# Nanobody variants against cytochrome c oxidase assembly factor 6

Target, cytochrome c oxidase assembly factor 6 from Decapoda: MSFRDKGVRKACWESRDRYWACLDLPDIQRDHCLELRRLYEMACPVHWVKHFDRKRQYMEFKERIHSTPGGVPTGVALSRP

Starting nanobody, numbered sequentially along the chain: EVQLVESGGGLVQPGGSLTLSCAASGSTSGSPNLAWYRQAPGKKRELVAGIIGKDYLLYADSVKGRFTISRDNAKNSVYLQMNSLRAEDTAVYYCAVPVRRGGATFHWGQGTLVTVSS

Modelled complex:
Amino acid sequence: MSFRDKGVRKACWESRDRYWACLDLPDIQRDHCLELRRLYEMACPVHWVKHFDRKRQYMEFKERIHSTPGGVPTGVALSRP
Amino acid sequence: EVQLVESGGGLVQPGGSLTLSCAASGSTSGSPNLAWYRQAPGKKRELVAGIIGKDYLLYADSVKGRFTISRDNAKNSVYLQMNSLRAEDTAVYYCAVPVRRGGATFHWGQGTLVTVSS
Repeated sequence: MSFRDKGVRKACWESRDRYWACLDLPDIQRDHCLELRRLYEMACPVHWVKHFDRKRQYMEFKERIHSTPGGVPTGVALSRP
Repeated sequence: EVQLVESGGGLVQPGGSLTLSCAASGSTSGSPNLAWYRQAPGKKRELVAGIIGKDYLLYADSVKGRFTISRDNAKNSVYLQMNSLRAEDTAVYYCAVPVRRGGATFHWGQGTLVTVSS
């Protein structure tokens, strides 16, 4: 099945979104999301998994910055009004 | 405002059953993701069960086969059926929903106490 197939792409994106929703849960432990990770890796080509994993890391970084606007930052301040 | 109301907690003997409810209103109504957590005295808060999207269910290993999470969209409520309760299930149980889609910040209820004791 080619990733150009719309149905194959949709399955990949849906599995990614379910995995990301699991990772969003508070205090989540690694093995709570392992089955969803396996389904995501099975549904998506490897280089798309790498791409989405990097995108997720960037999104998590941005969320931390917004969640601590006046607190102790863990990185460089990025916000511009 | 955020309005999550847990109910159904109480005192129950080992082997007994309880059903917990989480009623969501306001900005938390209709959230596709909701989870139950518990915190026992002196312990860290832990995930018990969750609903992800329409129909994906997950459970902590310690409760698999004993607890069942379900949703009633008409009542904007999520339920946790707890069977075969054990002393180690004693805790304050909380429901939580995400503040926004894709975010790591959650709205939390006030909690409902479950005590399993003979």

All structures and outcomes here come from computed models of the complex, not from measurements.

1. D55W/R100Y leaves predicted binding about the same, so the starting design remains the incumbent. In CDR2, D55 only grazes target R18, whereas the broad ring of W55 packs against it. In CDR3, R100 gives up a salt bridge to target E63, and Y100 finds no lasting partner. The two effects may cancel, or both may be small.

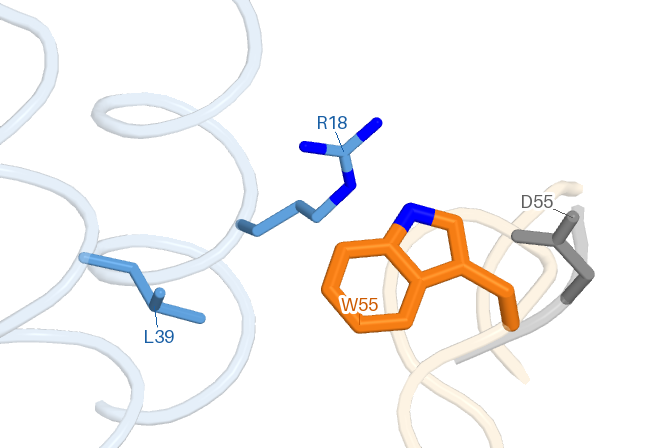
D55W near target R18 and L39, with the old side chain gray, the new one orange and target residues blue. Dashes in these pictures mark polar contacts in a single prediction; the text goes by what most predictions agree on, which may be fewer bonds.

2. Y56M/R100Y/F106L gives a large predicted loss. In the incumbent, CDR2 Y56 rests on L36 in a target helix, and CDR3 F106 covers target D24, L25 and P26. The mutant cannot be placed reliably on the target. Since R100Y is tolerated in mutant 1, replacing the two aromatic rings with aliphatic side chains is the likelier cause.

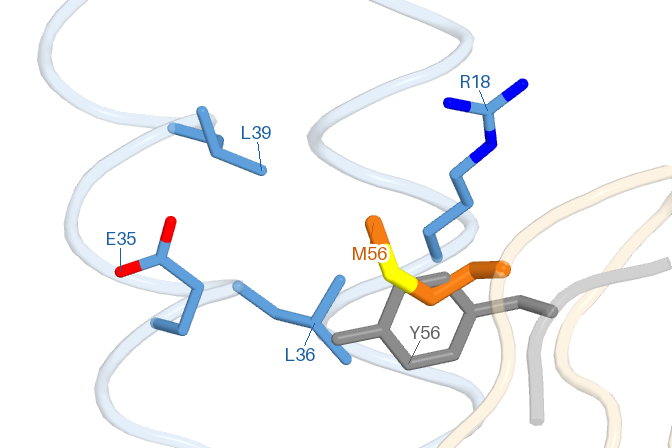
Y56M beside target R18, E35, L36 and L39.

3. I52Y/A104V underperforms by a wide margin in silico. CDR2 I52 sits against R18, A21 and C22 on a target helix, while CDR3 A104 only skims target D24 and E63. No dependable binding mode emerges for the mutant. Tyrosine may be too bulky for the space isoleucine fills, though the valine could also contribute.

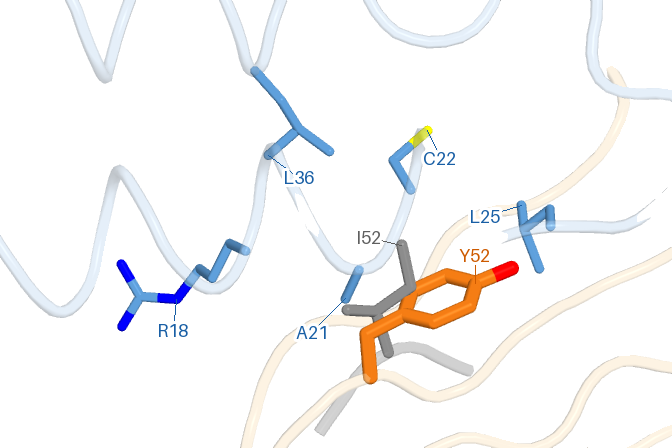
I52Y among target R18, A21, C22, L25 and L36.

4. With Y56N/F106L, predicted binding is far weaker. Asparagine is short and polar, a poor chemical match for target L36, and leucine lacks the flat face that F106 offers target D24, L25 and P26. The new contacts are uncertain, but binder R100 is intact here, which again points to the two aromatic positions.

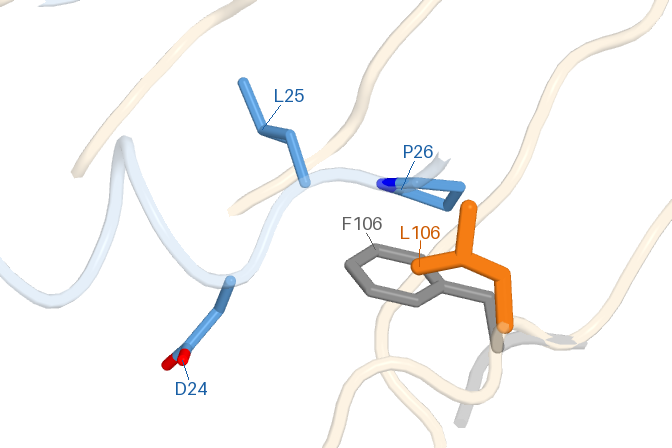
F106L laid onto the incumbent's pose, with target D24, L25 and P26.

5. R100P/A104P performs on a par with the incumbent in silico and is not kept. The salt bridge from R100 to target E63 disappears, as do the faint contacts of A104, and neither proline engages the target steadily. As in mutant 1, that salt bridge looks dispensable.

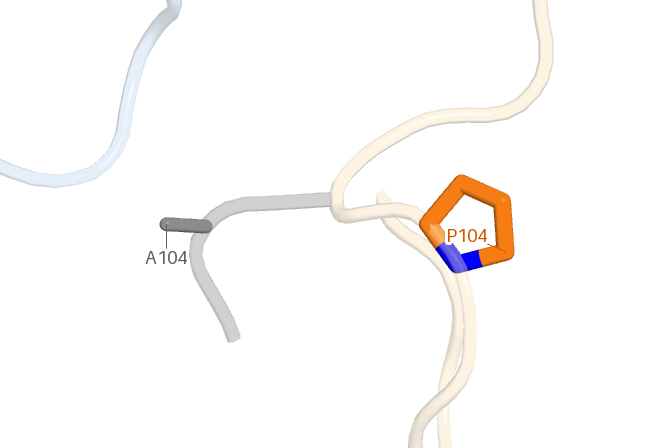
A104P, with the old binder laid onto the new pose and no target residue near enough to draw.

6. A35E/F106H brings a large predicted loss. CDR1 A35 lies just within reach of target L25, so glutamate would put a charge beside a hydrophobic side chain. Histidine keeps a ring at binder position 106 but offers a more polar one to target L25 and P26. Either mismatch could be responsible, and the modelled complex is too uncertain to tell.

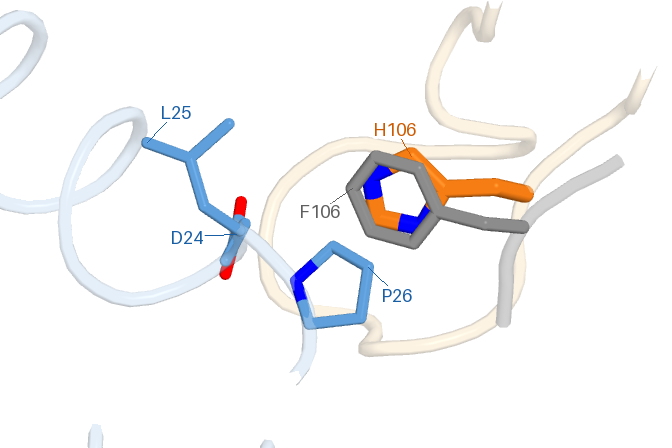
F106H beside target D24, L25 and P26.

7. Predicted binding is weaker for N33D/Y56F/R100Y. CDR1 N33, which brushes target A21, acquires a negative charge, Y56 loses its hydroxyl but keeps the ring that meets target L36, and R100 can no longer pair with target E63. The mutant has no trustworthy placement, so contacts cannot show whether the new charge or the missing hydroxyl matters more.

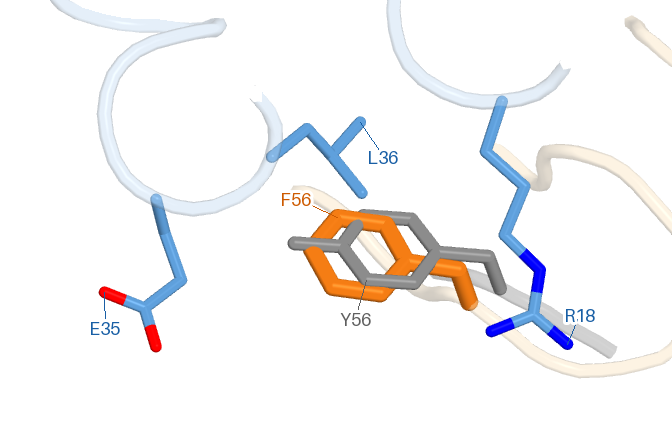
Y56F near target R18, E35 and L36.

8. N33V/A104P/F106Y outperforms the incumbent in silico and replaces it. V33 packs against target A21 and L25, a nonpolar patch that should suit valine better than asparagine. P104 meets target E63, R64 and S67, where alanine makes little contact, and Y106 holds target L25 and P26 but not D24. Binder P98 picks up D24 instead and R100 leans on target E63, while I52 leaves target A21. The added packing plausibly explains the gain, but no single mutation can be credited.

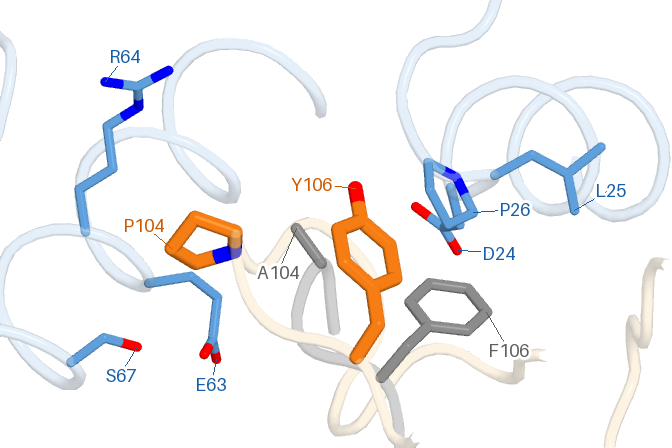
F106Y and A104P with target D24, L25, P26, E63, R64 and S67.

9. P32F/I52Y/G102K produces a large predicted loss. In the incumbent, CDR1 P32 has no regular partner, I52 lies against target R18 and C22, and the backbone of CDR3 G102 hydrogen-bonds to target D24. The mutant's position on the target is unresolved. I52Y is shared with mutant 3, suggesting crowding at the helix, although replacing the flexible glycine could also distort CDR3.

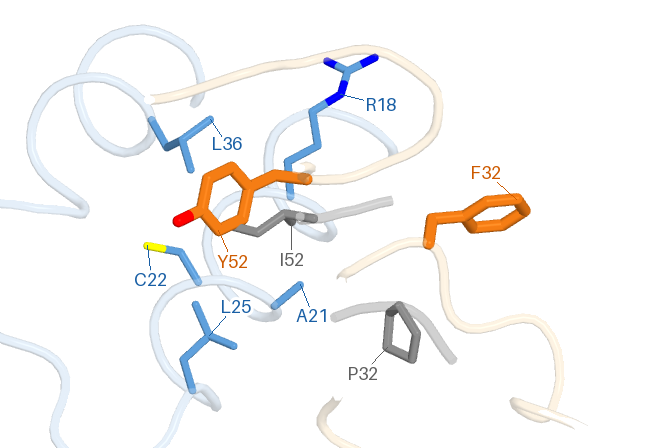
I52Y and P32F with target R18, A21, C22, L25 and L36.

10. A35T/P104L yields a predicted gain and becomes the incumbent. T35 touches target L25 as lightly as alanine does, while L104 trades the proline's partners for target D24, V72 and P73. The binder shifts, bringing Y56 onto target L39 and drawing V33 away from target A21 and L25, and P98 away from target D24. The new hydrophobic contacts may outweigh those lost, but the two mutations are not separated.

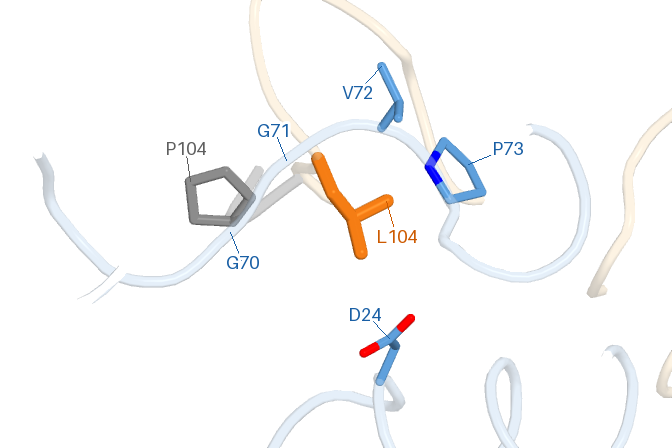
P104L with target D24 and G70 to P73, the old binder laid onto the new pose.

11. Y56P/R100E/Y106F makes predicted binding far weaker. Y56 spans target E35, L36 and L39, whereas P56 makes only a backbone hydrogen bond to target R18. Binder position 100 has no stable contact before or after, and F106 keeps target P26 and adds L25. As the binder moves, I52 loses target C22, L47 reaches target H32, and L57 reaches target R18 and L36. These additions apparently cannot replace the packing of Y56.

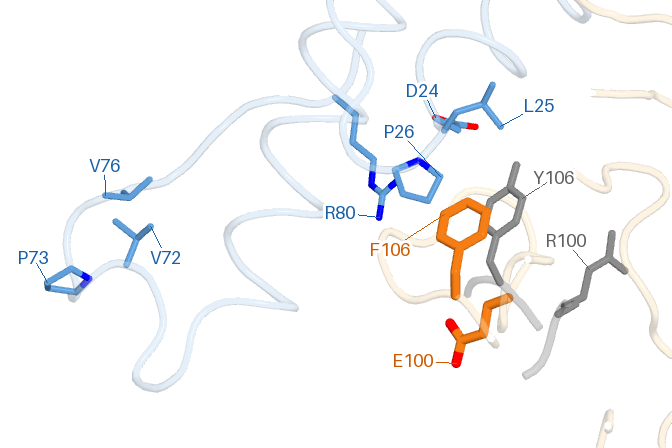
Y106F and R100E with target D24, L25, P26, V72, P73, V76 and R80.

12. G53L/Y106T is roughly neutral in silico, and the incumbent stays. In CDR2, G53 scarcely reaches target R18, but L53 packs against target D17 and R18 and makes a backbone hydrogen bond to the latter. T106 still meets target P26. In the shifted pose, binder D55 and R100 form salt bridges to target R18 and E63 respectively, while Y56 loses target L39. A ring at 106 thus seems not to be essential, though the new contacts may mask a cost.

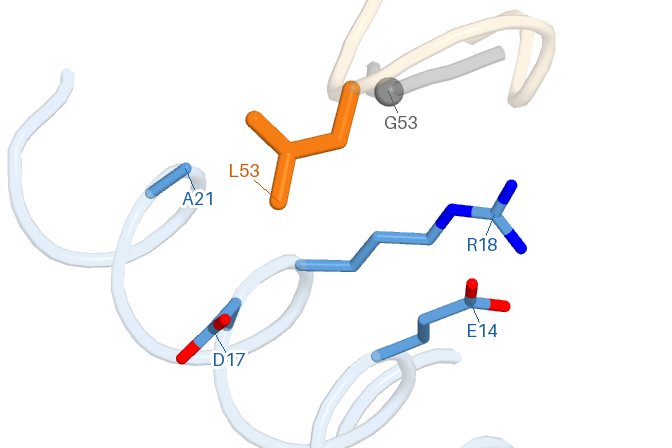
G53L near target E14, D17, R18 and A21.

13. Predicted binding is stronger with T28I/L104P, and both mutations are carried forward. CDR1 position 28 makes no sustained contact with either side chain. Restoring proline gives up the leucine's packing on target V72 and P73 and leaves only a light touch on D24, but the backbone of binder G103 now hydrogen-bonds to that aspartate. Proline may hold CDR3 in a suitable shape. However, the opposite exchange accompanies a gain in mutant 10, so the partner mutations may matter in ways the contacts do not explain.

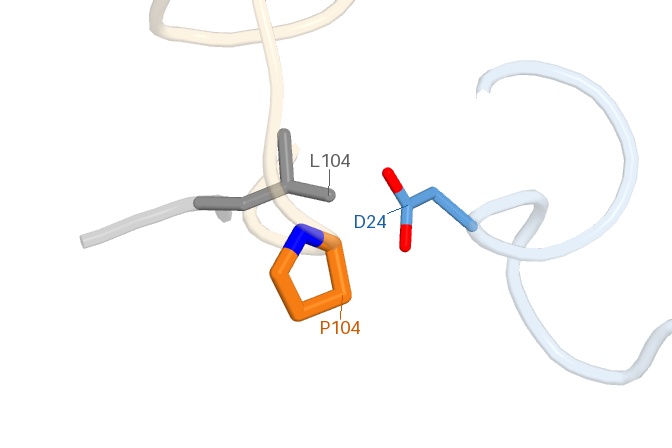
L104P beside target D24, with the old binder laid onto the new pose.

14. I52M/Y56N/L58S underperforms heavily in silico. All three mutations fall in CDR2, where I52 packs against target R18 and C22, Y56 covers target E35, L36 and L39, and L58 skirts target C22, L25 and H32. No reliable complex is modelled. A more flexible side chain and two small polar ones probably erode the hydrophobic face presented to the target helices.

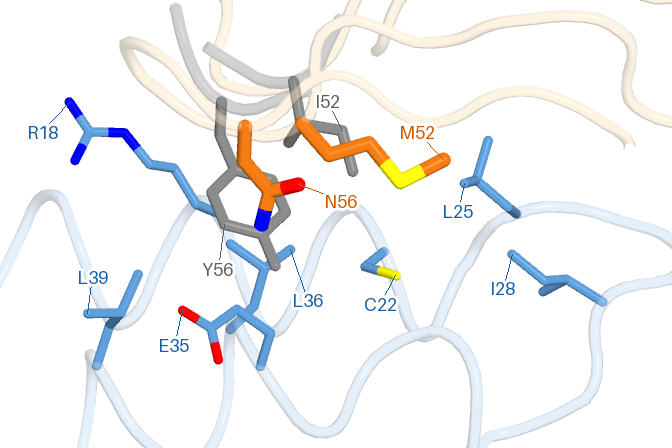
I52M and Y56N with target R18, C22, L25, I28, E35, L36 and L39.

15. A large predicted loss follows from I52D/G53D. Both positions lie near target R18, so acidic side chains might seem complementary, yet the mutant finds no convincing pose. Aspartate removes the nonpolar surface that I52 sets against target R18 and C22, and partly burying a charge may cost more than attraction to the arginine returns.

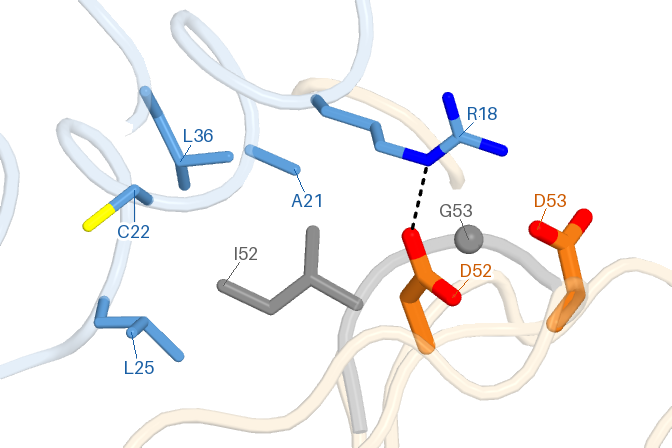
I52D and G53D with target R18, A21, C22, L25 and L36.

16. For T35Q/G53S/Y56A, predicted binding is much weaker. T35 and G53 make only marginal contact, with target L25 and R18 respectively, whereas alanine at 56 removes the ring lying across target E35, L36 and L39. That truncation is the most obvious suspect, but with the mutant's placement in doubt, crowding by the longer glutamine cannot be excluded.

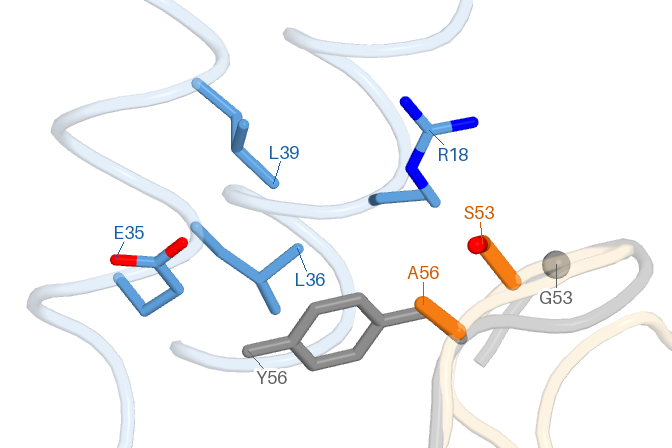
Y56A and G53S laid onto the incumbent's pose, with target R18, E35, L36 and L39.

17. Y56F/L58N/Y106V falls far below the incumbent in silico. It removes the hydroxyl from the ring on target E35, L36 and L39, puts a polar amide near target C22 and L25, and shrinks the side chain on target P26. The resulting contacts cannot be read with confidence. Y56F also appears in mutant 7, hinting that the hydroxyl matters, though neither mutant isolates it.

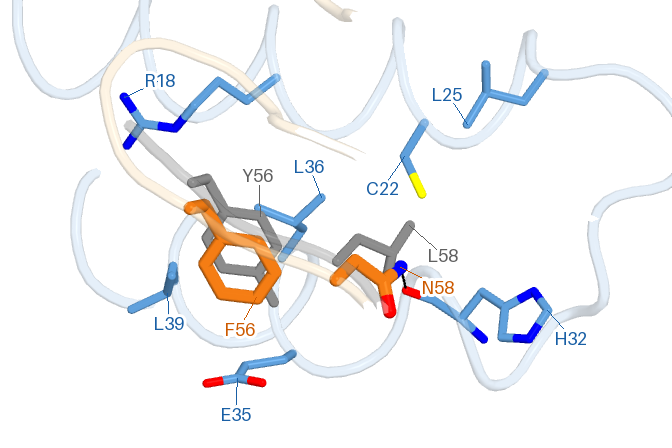
Y56F and L58N with target R18, C22, L25, H32, E35, L36 and L39.

18. G53A/R101P/P104G gives a predicted loss. A53 packs against target R18, which also gains a salt bridge from binder D55. CDR3 position 101 stays unengaged, and G104 grazes target D24 as proline does. The costs appear elsewhere: Y56 loses target E35 and L39, and G103 loses its hydrogen bond to target D24. Moving the proline within CDR3 may disturb the shape that supports this bond.

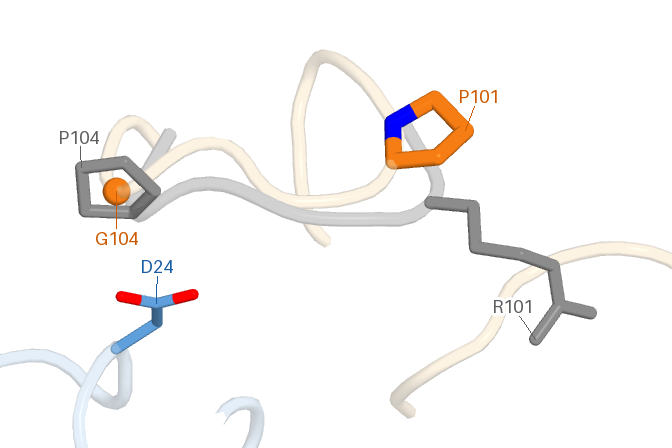
P104G and R101P with target D24.

19. I52L/Y56L leaves predicted binding far weaker. L52 keeps target C22 but exchanges R18 for A21, and L56 meets target R18 and L36 without reaching E35 or L39. A new salt bridge from binder D55 to target R18 does not compensate. Both replacements are hydrophobic, so shape and reach appear to count as well as nonpolar character.

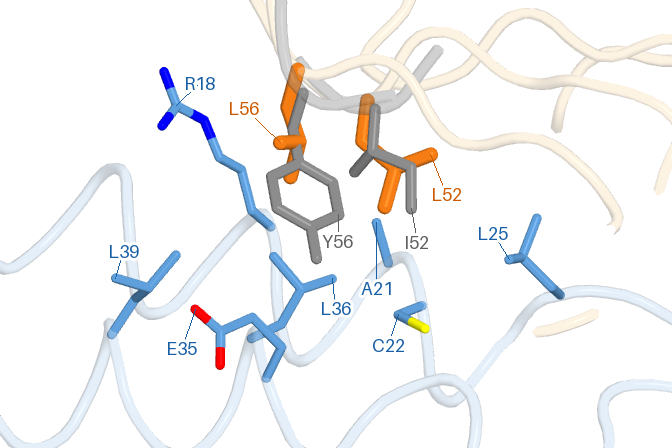
I52L and Y56L with target R18, A21, C22, L25, E35, L36 and L39.

The best design overall is mutant 13, which carries T28I/N33V/A35T/A104P/F106Y relative to the start. Its predicted binding is far stronger than that of the starting nanobody, and its interface is modelled with confidence.

Final sequence: EVQLVESGGGLVQPGGSLTLSCAASGSISGSPVLTWYRQAPGKKRELVAGIIGKDYLLYADSVKGRFTISRDNAKNSVYLQMNSLRAEDTAVYYCAVPVRRGGPTYHWGQGTLVTVSS

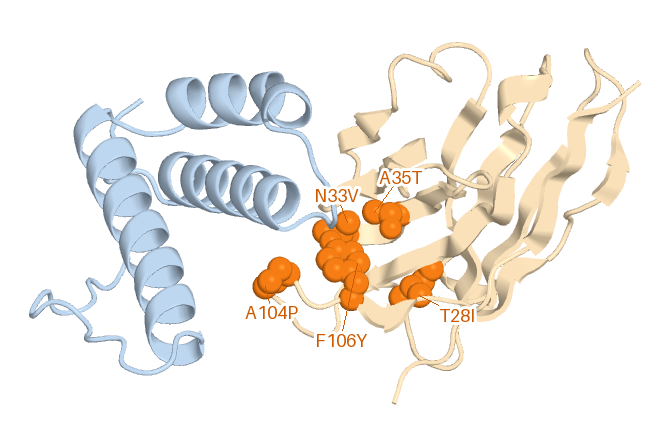
The final complex, with the target pale blue, the binder pale orange and side chains that differ from the start as orange spheres.

The predictions favor a binder that holds both the target's helices and the loop between them. On the helices, binder I52 packs against target R18 and C22, and Y56 spans target E35, L36 and L39. Isoleucine and tyrosine are the side chains to keep there, since every mutant that changes either underperforms, although always alongside other mutations. At the loop, binder Y37, Y106 and W108 gather their rings around target P26, Y37 also hydrogen-bonds to its backbone, and R45 forms a salt bridge with target D27. The framework residues Y37, R45 and W108 are never varied, so their value is inferred from contacts alone.

In CDR3, the predictions favor tyrosine at 106, with threonine tolerated alongside G53L, and a loop shape that lets G103 hydrogen-bond to target D24. Proline and leucine at 104 each appear in gains, as do the compact, uncharged V33 and T35 in CDR1. The models argue against acidic residues at binder positions 33, 35 and 52, a bulky ring at 52, and small polar replacements at 56 or 58. Salt bridges to target R18 or E63 bring no evident predicted benefit and are a poor trade for CDR2 packing.